The binder covers a mixed surface on RlmH, the rRNA large subunit m3Psi methyltransferase from Acidobacteriaceae: an exposed strand edge and, beside it, a helix bearing both hydrophobic and charged side chains. This 94-residue minibinder pairs its third strand with that edge and lays its second helix against the target's helix.

Target sequence: MNRQAGRTPAYAILLDSRGKEYSSEEFAGQIGRLRDEGTQRLVLAVGPADGWSPEARQRADLLLSLGRMTLPHQLARVVLAEQVYRAFTILAGHPYHSGH

Starting binder sequence: QNSIEMEIEVGINRYRITEQYVSDSGIPVSRITIEMRPNRNASPRSRRRRLLRIRIRRRRSSSSSSSSEEETMDLIYRLMKLLSDLLLRLLENQ

Modelled complex:
């Protein structure tokens, strides 16, 4: 894909069943921390049905799990999108997440 | 390719969130890219948390995509629109 990436490297998170699990608050905290540390580009990827290669896992900055249950690829996309949206409501302090 | 883009402004930060389905080196994956750009000259008032603007658009490629992928993209788009509308309504009630 990127034969010549720009000068903005991405922090890479791969969805992986063996990855780290977070609460929604902890996930939002990770995004906020990356923002405060100067990260300009964050990529979260949902892999193919057969999973990530060992090389991909080794190059990721973080392996993320959405839990111990198995989700099909398309549903994992939907869940990840919702959790990303939720993380931004937490960072903004809005009542969607009810963090009050 | 096909993507959903969402732009959010929260306090002094701007975010561009893109969800897309890609075939990277022949491996189909989906990807959410979050571009985070702080406004380093933001005033103290701008630091108040505000979802001042949420803009969601769906981009379509001229290349083919499966009907299953089209359905998935439609579901994600509708979910994001629903969540955005809900959030805006909550902000109006404050």
């Amino acid at each position: 894909m990127n034969r010549q990436a720009g000068r903005t490297p991405a922090y890479a998170i791969l969805l992986d069943s063996r990855g780290k699990e977070y609460s929604s608050e902890e996930f939002a905290g990770q995004i906020g921390r990356l923002r405060d540390e100067g990260t300009q580009r964050l990529v979260l990827a949902v892999g193919p049905a057969d999973g990530w290669s060992p090389e991909a896992r080794q190059r990721a900055d973080l392996l993320l799990s959405l839990g111990r249950m198995t989700l099909p690829h398309q549903l994992a996309r939907v869940v990840l999108a919702e959790q990303v949206y939720r993380a931004f409501t937490i960072l903004a302090g809005h009542p969607y997440h009810s963090g009050h | 390719q096909n993507s959903i883009e969402m732009e959010i402004e929260v306090g002094i930060n701007r975010y561009r969130i893109t969800e897309q389905y890609v075939s990277d080196s022949g491996i189909p994956v989906s990807r959410i890219t979050i571009e985070m750009r702080p406004n380093r000259n933001a005033s103290p008032r701008s630091r108040r948390r505000r979802l001042l603007r949420i803009r969601i658009r769906r981009r379509r490629s001229s290349s083919s995509s499966s009907s299953s992928e089209e359905e998935t993209m439609d579901l994600i788009y509708r979910l994001m629109k629903l969540l955005s509308d809900l959030l805006l309504r909550l902000l109006e009630n404050q």

All structures and binding effects here are predicted by computer, not measured at the bench. Each mutant carries swaps in the binder and is compared with the working design, the best one so far.

Problem: Should I prioritize N13W with I32Y when choosing which binders to make?

Solution: No particular reason; predicted binding is about unchanged. On strand 2, Trp13 rests against target Arg35 as asparagine did. On strand 3, Tyr32 keeps isoleucine's contacts with target Leu44, Leu80 and Ala81 and adds a hydrogen bond to the Arg77 backbone, without evident benefit. Neither swap is kept.

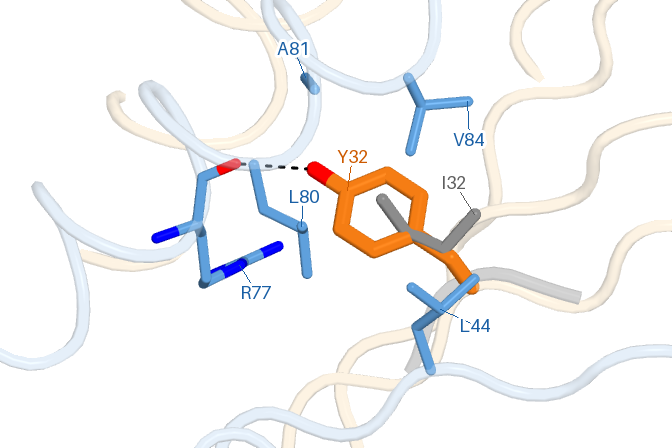
I32Y among target Leu44, Arg77, Leu80 and Ala81, with the old side chain gray, the new one orange and target residues blue. The close-ups each come from a single predicted structure, whose polar contacts are dashed; a bond that most other predictions lack is treated as absent in the text.

Problem: Does I34Y with S84M tend to improve or spoil binding?

Solution: It is predicted to spoil it badly. Binder Ile34 pairs backbones with target Leu42 and nestles against Leu42, Leu44 and Phe88, while Ser84 on helix 2 grazes target Tyr85. The mutant cannot be placed reliably on the target. Crowding is plausible, but either larger side chain could be responsible.

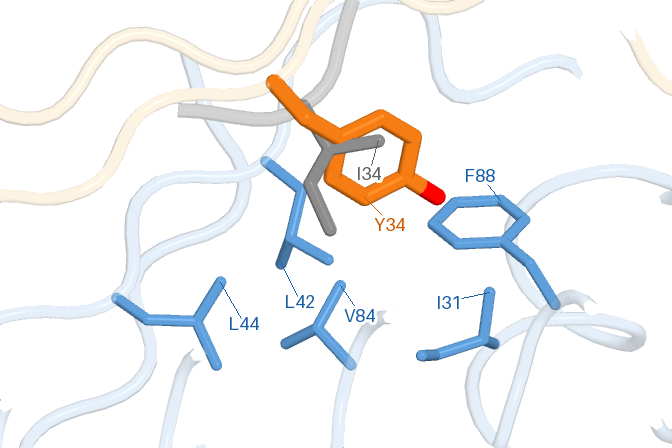
I34Y beside target Leu42, Leu44 and Phe88.

Problem: Quick check on S68E: gain, loss, or wash?

Solution: A predicted wash. Ser68 on binder helix 2 has no lasting contact, and the longer glutamate only brushes target Gln74. The working design stays as it is.

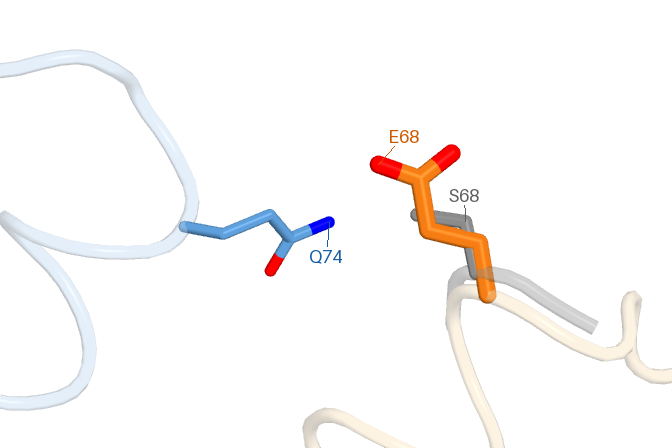
S68E near target Gln74.

Problem: Tighter or looser binding after R50H?

Solution: Neither, by the prediction. The binder's loop arginine skims target His94, whereas histidine settles against Ala92 and His94 and hydrogen-bonds to the Ala92 backbone. Binder Leu86 leaves target Tyr96, perhaps offsetting that, and the swap is set aside.

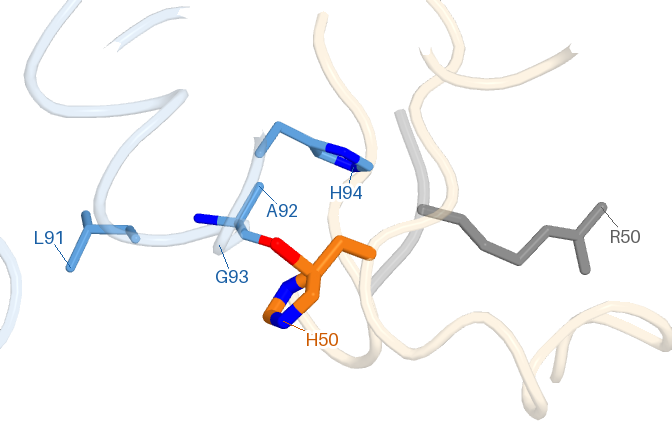
R50H beside target Ala92 and His94.

Problem: What happens to binding when the binder carries S68E and M80L?

Solution: Predicted binding improves, and both swaps enter the working design. Glu68 again only brushes target Gln74. On helix 2, Met80 touched target Ala81 and Tyr85, and leucine keeps just Tyr85. Binder Leu52 now meets target Ala92 and binder Ser84 gains a backbone hydrogen bond to Tyr85, while binder Leu86 leaves target Tyr96. Since S68E alone changed little, M80L seems to matter, alone or in partnership; its shorter, branched side chain may seat the helix better.

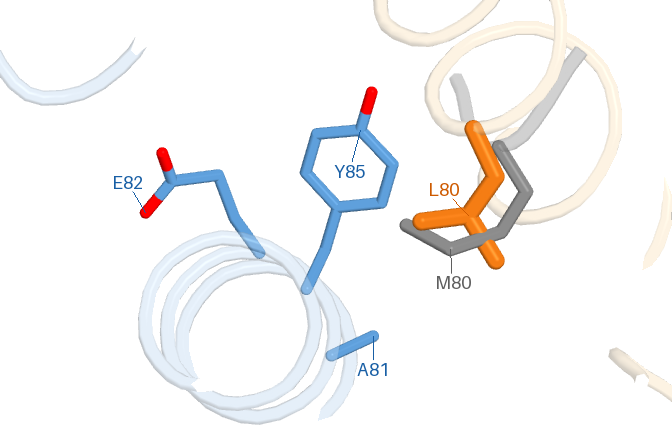
M80L beside target Ala81, Glu82 and Tyr85.

Problem: Does a mutant with Y15N and L79F deserve priority?

Solution: No; predicted binding falls steeply. Tyr15 on strand 2 hydrogen-bonds to target Arg35 and lies against Arg35 and Phe88, but the small asparagine retains only Phe88. On helix 2, Phe79 presses on target Val78 and Glu82, which leucine hardly reached. Among other shifts, binder Asn13 also leaves Arg35. Losing that arginine is a likely cause, though the swaps are not separated.

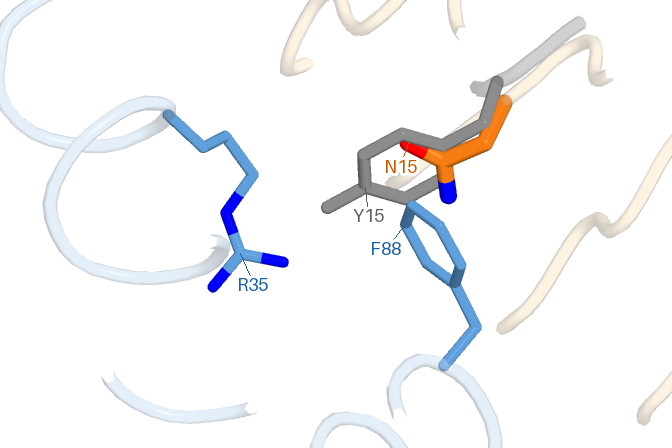
Y15N with target Arg35 and Phe88.

Problem: Could you tell me whether T33W with E68Q improves or spoils binding?

Solution: It is expected to spoil it. Thr33 on strand 3 touches target Arg41 and Val43, and the bulky tryptophan keeps only Val43. Binder Gln68 grazes target Gln74 much as glutamate did, but without the charge. Either change could carry the cost.

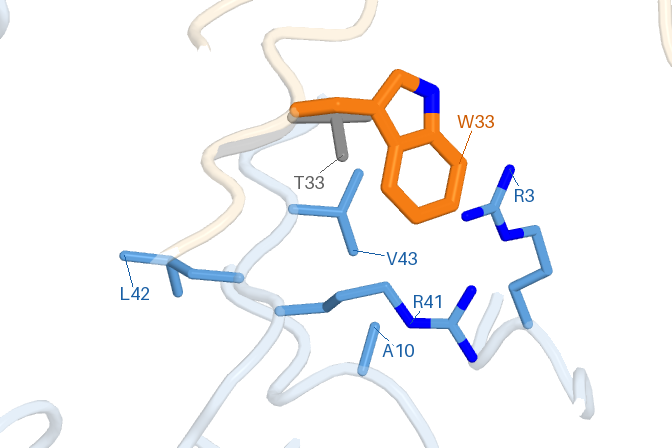
T33W near target Arg41, Leu42 and Val43.

Problem: E19Q with L79F: gain, loss, or wash?

Solution: A computed wash, so neither is kept. Glu19 on strand 2 gives up its salt bridge to target Arg77, and binder Thr72 and Ile76 also slip off that arginine. Binder Phe79 gains packing against target Val78 and Glu82, which may compensate. Its tolerance here points toward Y15N as the source of the earlier drop.

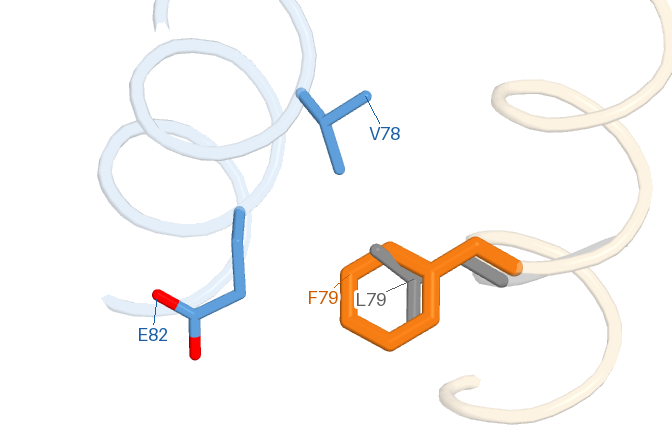
L79F beside target Val78 and Glu82.

Problem: Is binding tighter or looser after L83K?

Solution: Tighter, as modelled, and the swap joins the working design. Leu83 on helix 2 lay against target Tyr85 and Tyr96. Lysine leaves Tyr96, keeps the packing and backbone hydrogen bond with Tyr85, and forms a salt bridge with target Glu82. Its greasy stem and charged tip appear to suit this spot, despite the target's positive Arg86 nearby.

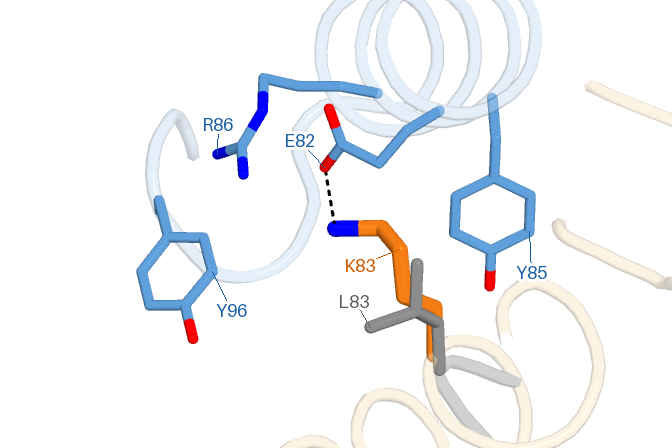
L83K among target Glu82, Tyr85, Arg86 and Tyr96.

Problem: What becomes of binding with E69L and L90V?

Solution: It is predicted to stay level. On binder helix 2, Leu69 cannot make glutamate's salt bridge to target Arg77, and the shorter Val90 loses leucine's contact with target Tyr96. Binder Ser84 gains packing on target Tyr85, but the contacts do not fully explain the tolerance. Neither swap is adopted.

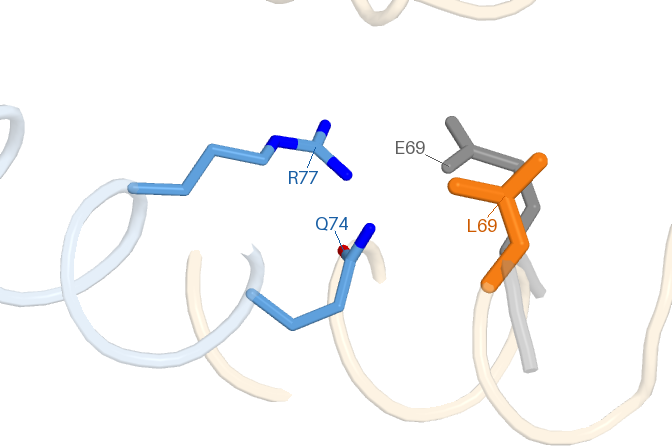
E69L near target Gln74 and Arg77.

Problem: Should I put I76Y high on the list to make?

Solution: No; computed binding drops sharply. Ile76 on helix 2 fits against target Arg77 and Val78, whereas tyrosine meets Ala81 instead. Binder Glu69 loses its salt bridge to Arg77, binder Thr72 its hydrogen bond to target Gln74, and binder Met6 its contact with target Tyr85. Such scattered losses suggest that the large ring displaces the helix.

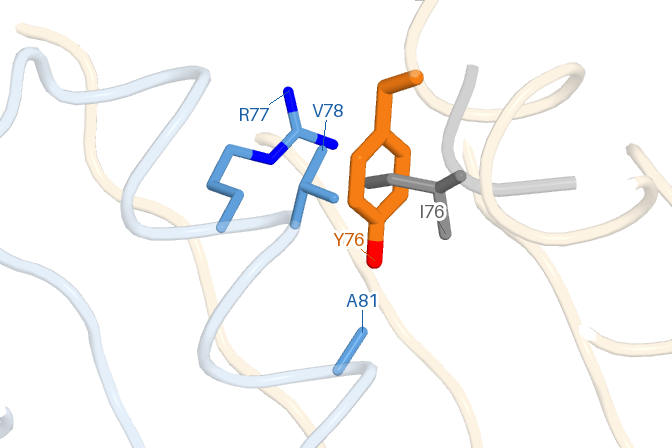
I76Y beside target Arg77, Val78 and Ala81.

Problem: Do K83Y and S84I together tend to help or harm binding?

Solution: They harm it greatly in the prediction. Binder Tyr83 still touches target Glu82 and Tyr85 but cannot form lysine's salt bridge. Binder Ile84 trades the backbone hydrogen bond to Tyr85 for packing. Lost charge, added bulk or both may be at fault.

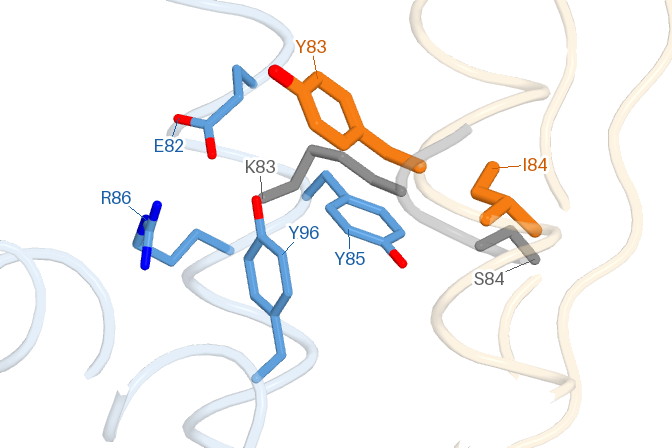
K83Y and S84I with target Glu82, Tyr85, Arg86 and Tyr96.

Problem: Is Y15H a gain, a loss, or a wash?

Solution: A predicted loss. Histidine preserves the hydrogen bond to target Arg35 and the contact with Phe88, but no longer lies along the arginine. The hydrogen bond alone seems insufficient without tyrosine's larger ring.

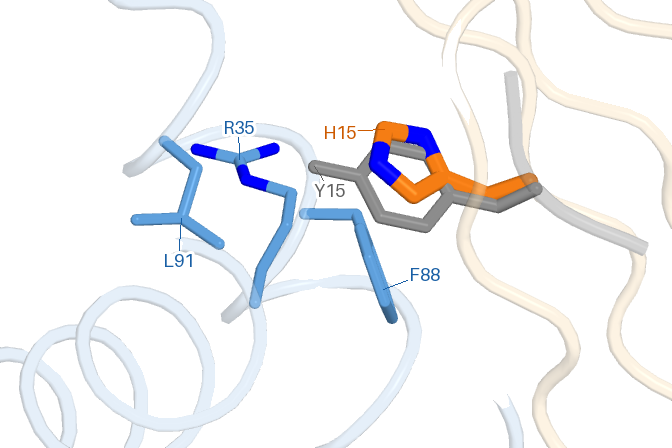
Y15H beside target Arg35, Phe88 and Leu91.

Problem: Tighter or looser with T33I?

Solution: Neither, really, as computed. Binder Thr33 now touches only target Val43, and isoleucine adds Arg41. Both side chains branch near the backbone and suit a strand, which may make them interchangeable. Threonine stays.

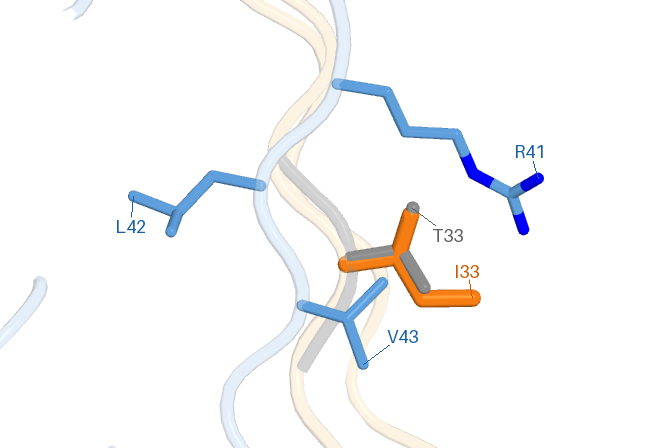
T33I near target Arg41, Leu42 and Val43.

Problem: How does binding respond to D24V?

Solution: It is expected to stay level. Neither aspartate nor valine at this strand 2 position has a persistent contact with the target, and the swap is left out.

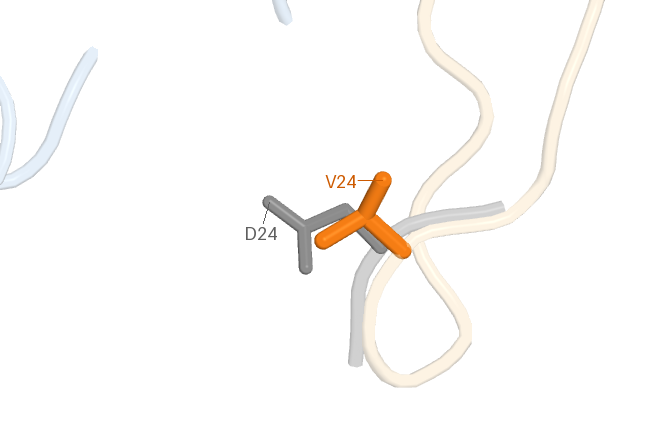
D24V, with no target residue close enough to draw.

Problem: Is E19Q with L90R worth prioritizing?

Solution: Yes; predicted binding rises, and both swaps enter the working design. The contacts do not explain why. Binder Gln19 loses the salt bridge to target Arg77 and just grazes Ala81, while binder Arg90 gives up leucine's contact with target Tyr96. Binder Ile54 and Ile76 leave target Tyr85 and Arg77, respectively, and even binder Lys83 loses its bridge to target Glu82. Neither swap can be credited alone.

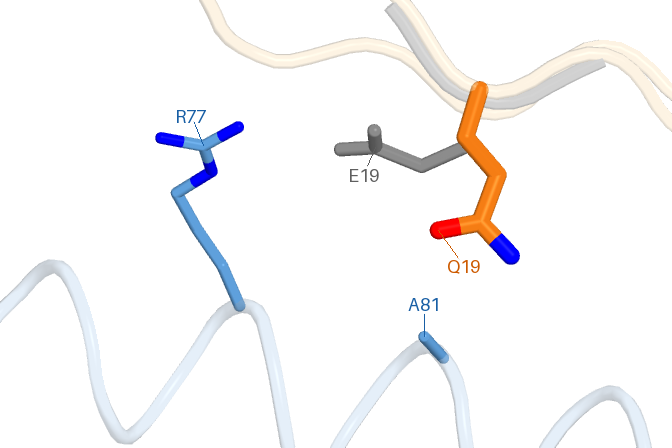
E19Q near target Arg77 and Ala81.

Problem: Would Y15F with I34L improve or spoil binding?

Solution: It would spoil it severely, the prediction says. Binder Phe15 still lies against target Arg35 and Phe88 but lacks the hydroxyl for the hydrogen bond. Binder Leu34 keeps its backbone pairing, yet shifts from target Leu44 to Val84. The missing hydroxyl, the altered branching or both could matter.

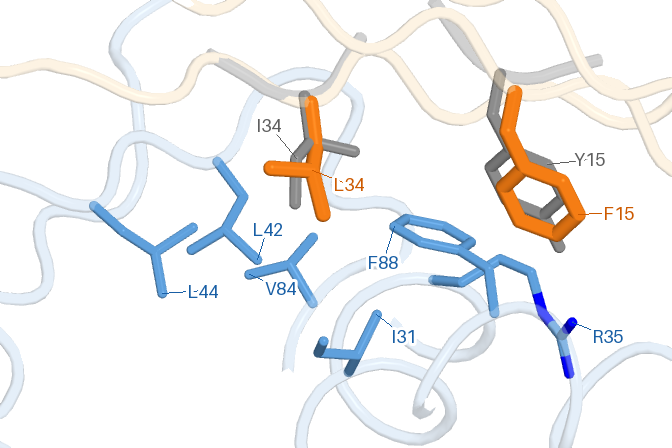
I34L and Y15F among target Arg35, Leu42, Leu44, Val84 and Phe88.

Problem: Quick check on N13H with E69D: gain, loss, or wash?

Solution: A modelled wash. Binder His13 rests more fully on target Arg35 than asparagine did. Binder Asp69 keeps the salt bridge to target Arg77 and adds a hydrogen bond to Gln74. Such polar contacts may do little more than replace water, and neither swap is kept.

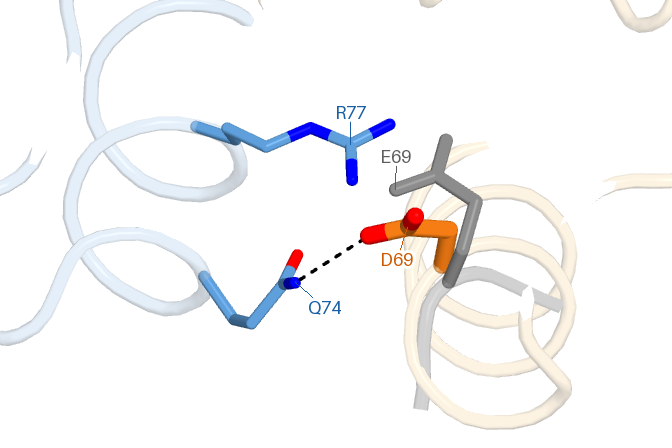
E69D beside target Gln74 and Arg77.

Problem: Tighter or looser binding after I32Y and E68S?

Solution: Looser, by the prediction. Binder Tyr32 again keeps isoleucine's contacts and hydrogen-bonds to the backbone of target Arg77. Binder Glu68 by now rests on target Gln74, and serine loses that contact. At target Glu82, binder Lys83 regains its bridge while binder Leu79 withdraws. Since I32Y was tolerated earlier, E68S is a suspect, though serine and glutamate were equivalent in the starting binder.

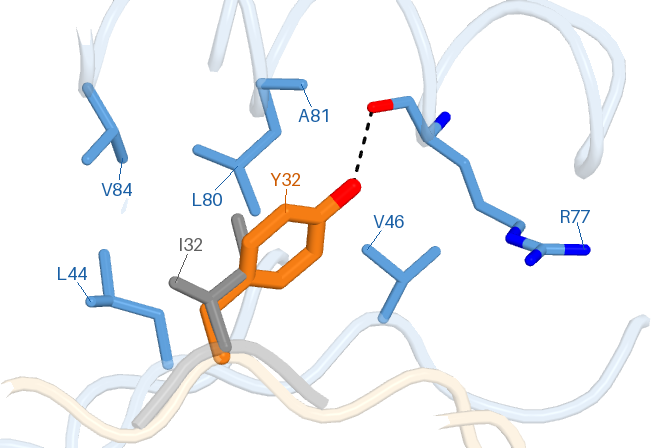
I32Y among target Leu44, Val46, Arg77, Leu80 and Ala81.

The best design overall carries E19Q, S68E, M80L, L83K and L90R. It is predicted to bind far better than the start, with a confidently modelled interface.

Final binder sequence: QNSIEMEIEVGINRYRITQQYVSDSGIPVSRITIEMRPNRNASPRSRRRRLLRIRIRRRRSSSSSSSEEEETMDLIYRLLKLKSDLLLRRLENQ

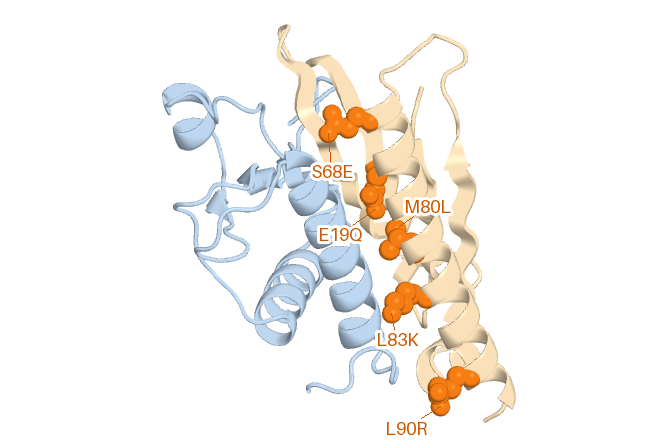
The final complex, with the target pale blue, the binder pale orange and side chains that differ from the start as orange spheres.

The predictions favor a binder whose Ser30, Ile32, Ile34 and Met36 pair backbones with target Val46, Leu44, Leu42 and Gln40. Around target Phe88, they favor isoleucine at binder position 34 and tyrosine at 15, which offers target Arg35 both a ring and a hydroxyl. Every mutant altering either position fares worse, although 34 never changes alone.

On the binder's helix, they favor isoleucine at 76 against target Val78, leucine at 80 against target Tyr85, and lysine at 83 near target Glu82 and Tyr85. Glutamate at 68 and a small serine at 84 seem worth keeping, on the evidence of paired swaps. Binder Gln19 and Arg90 are favored together, for reasons that remain unclear.

The predictions discourage tyrosine at binder position 76 and, less certainly, bulky replacements at 33, 34, 83 and 84. Individual salt bridges to target Arg77 appear dispensable, and extra contacts from binder positions 13, 50 and 69 bring no clear predicted gain. A close fit along the target's helix seems to matter more than adding contacts at the rim.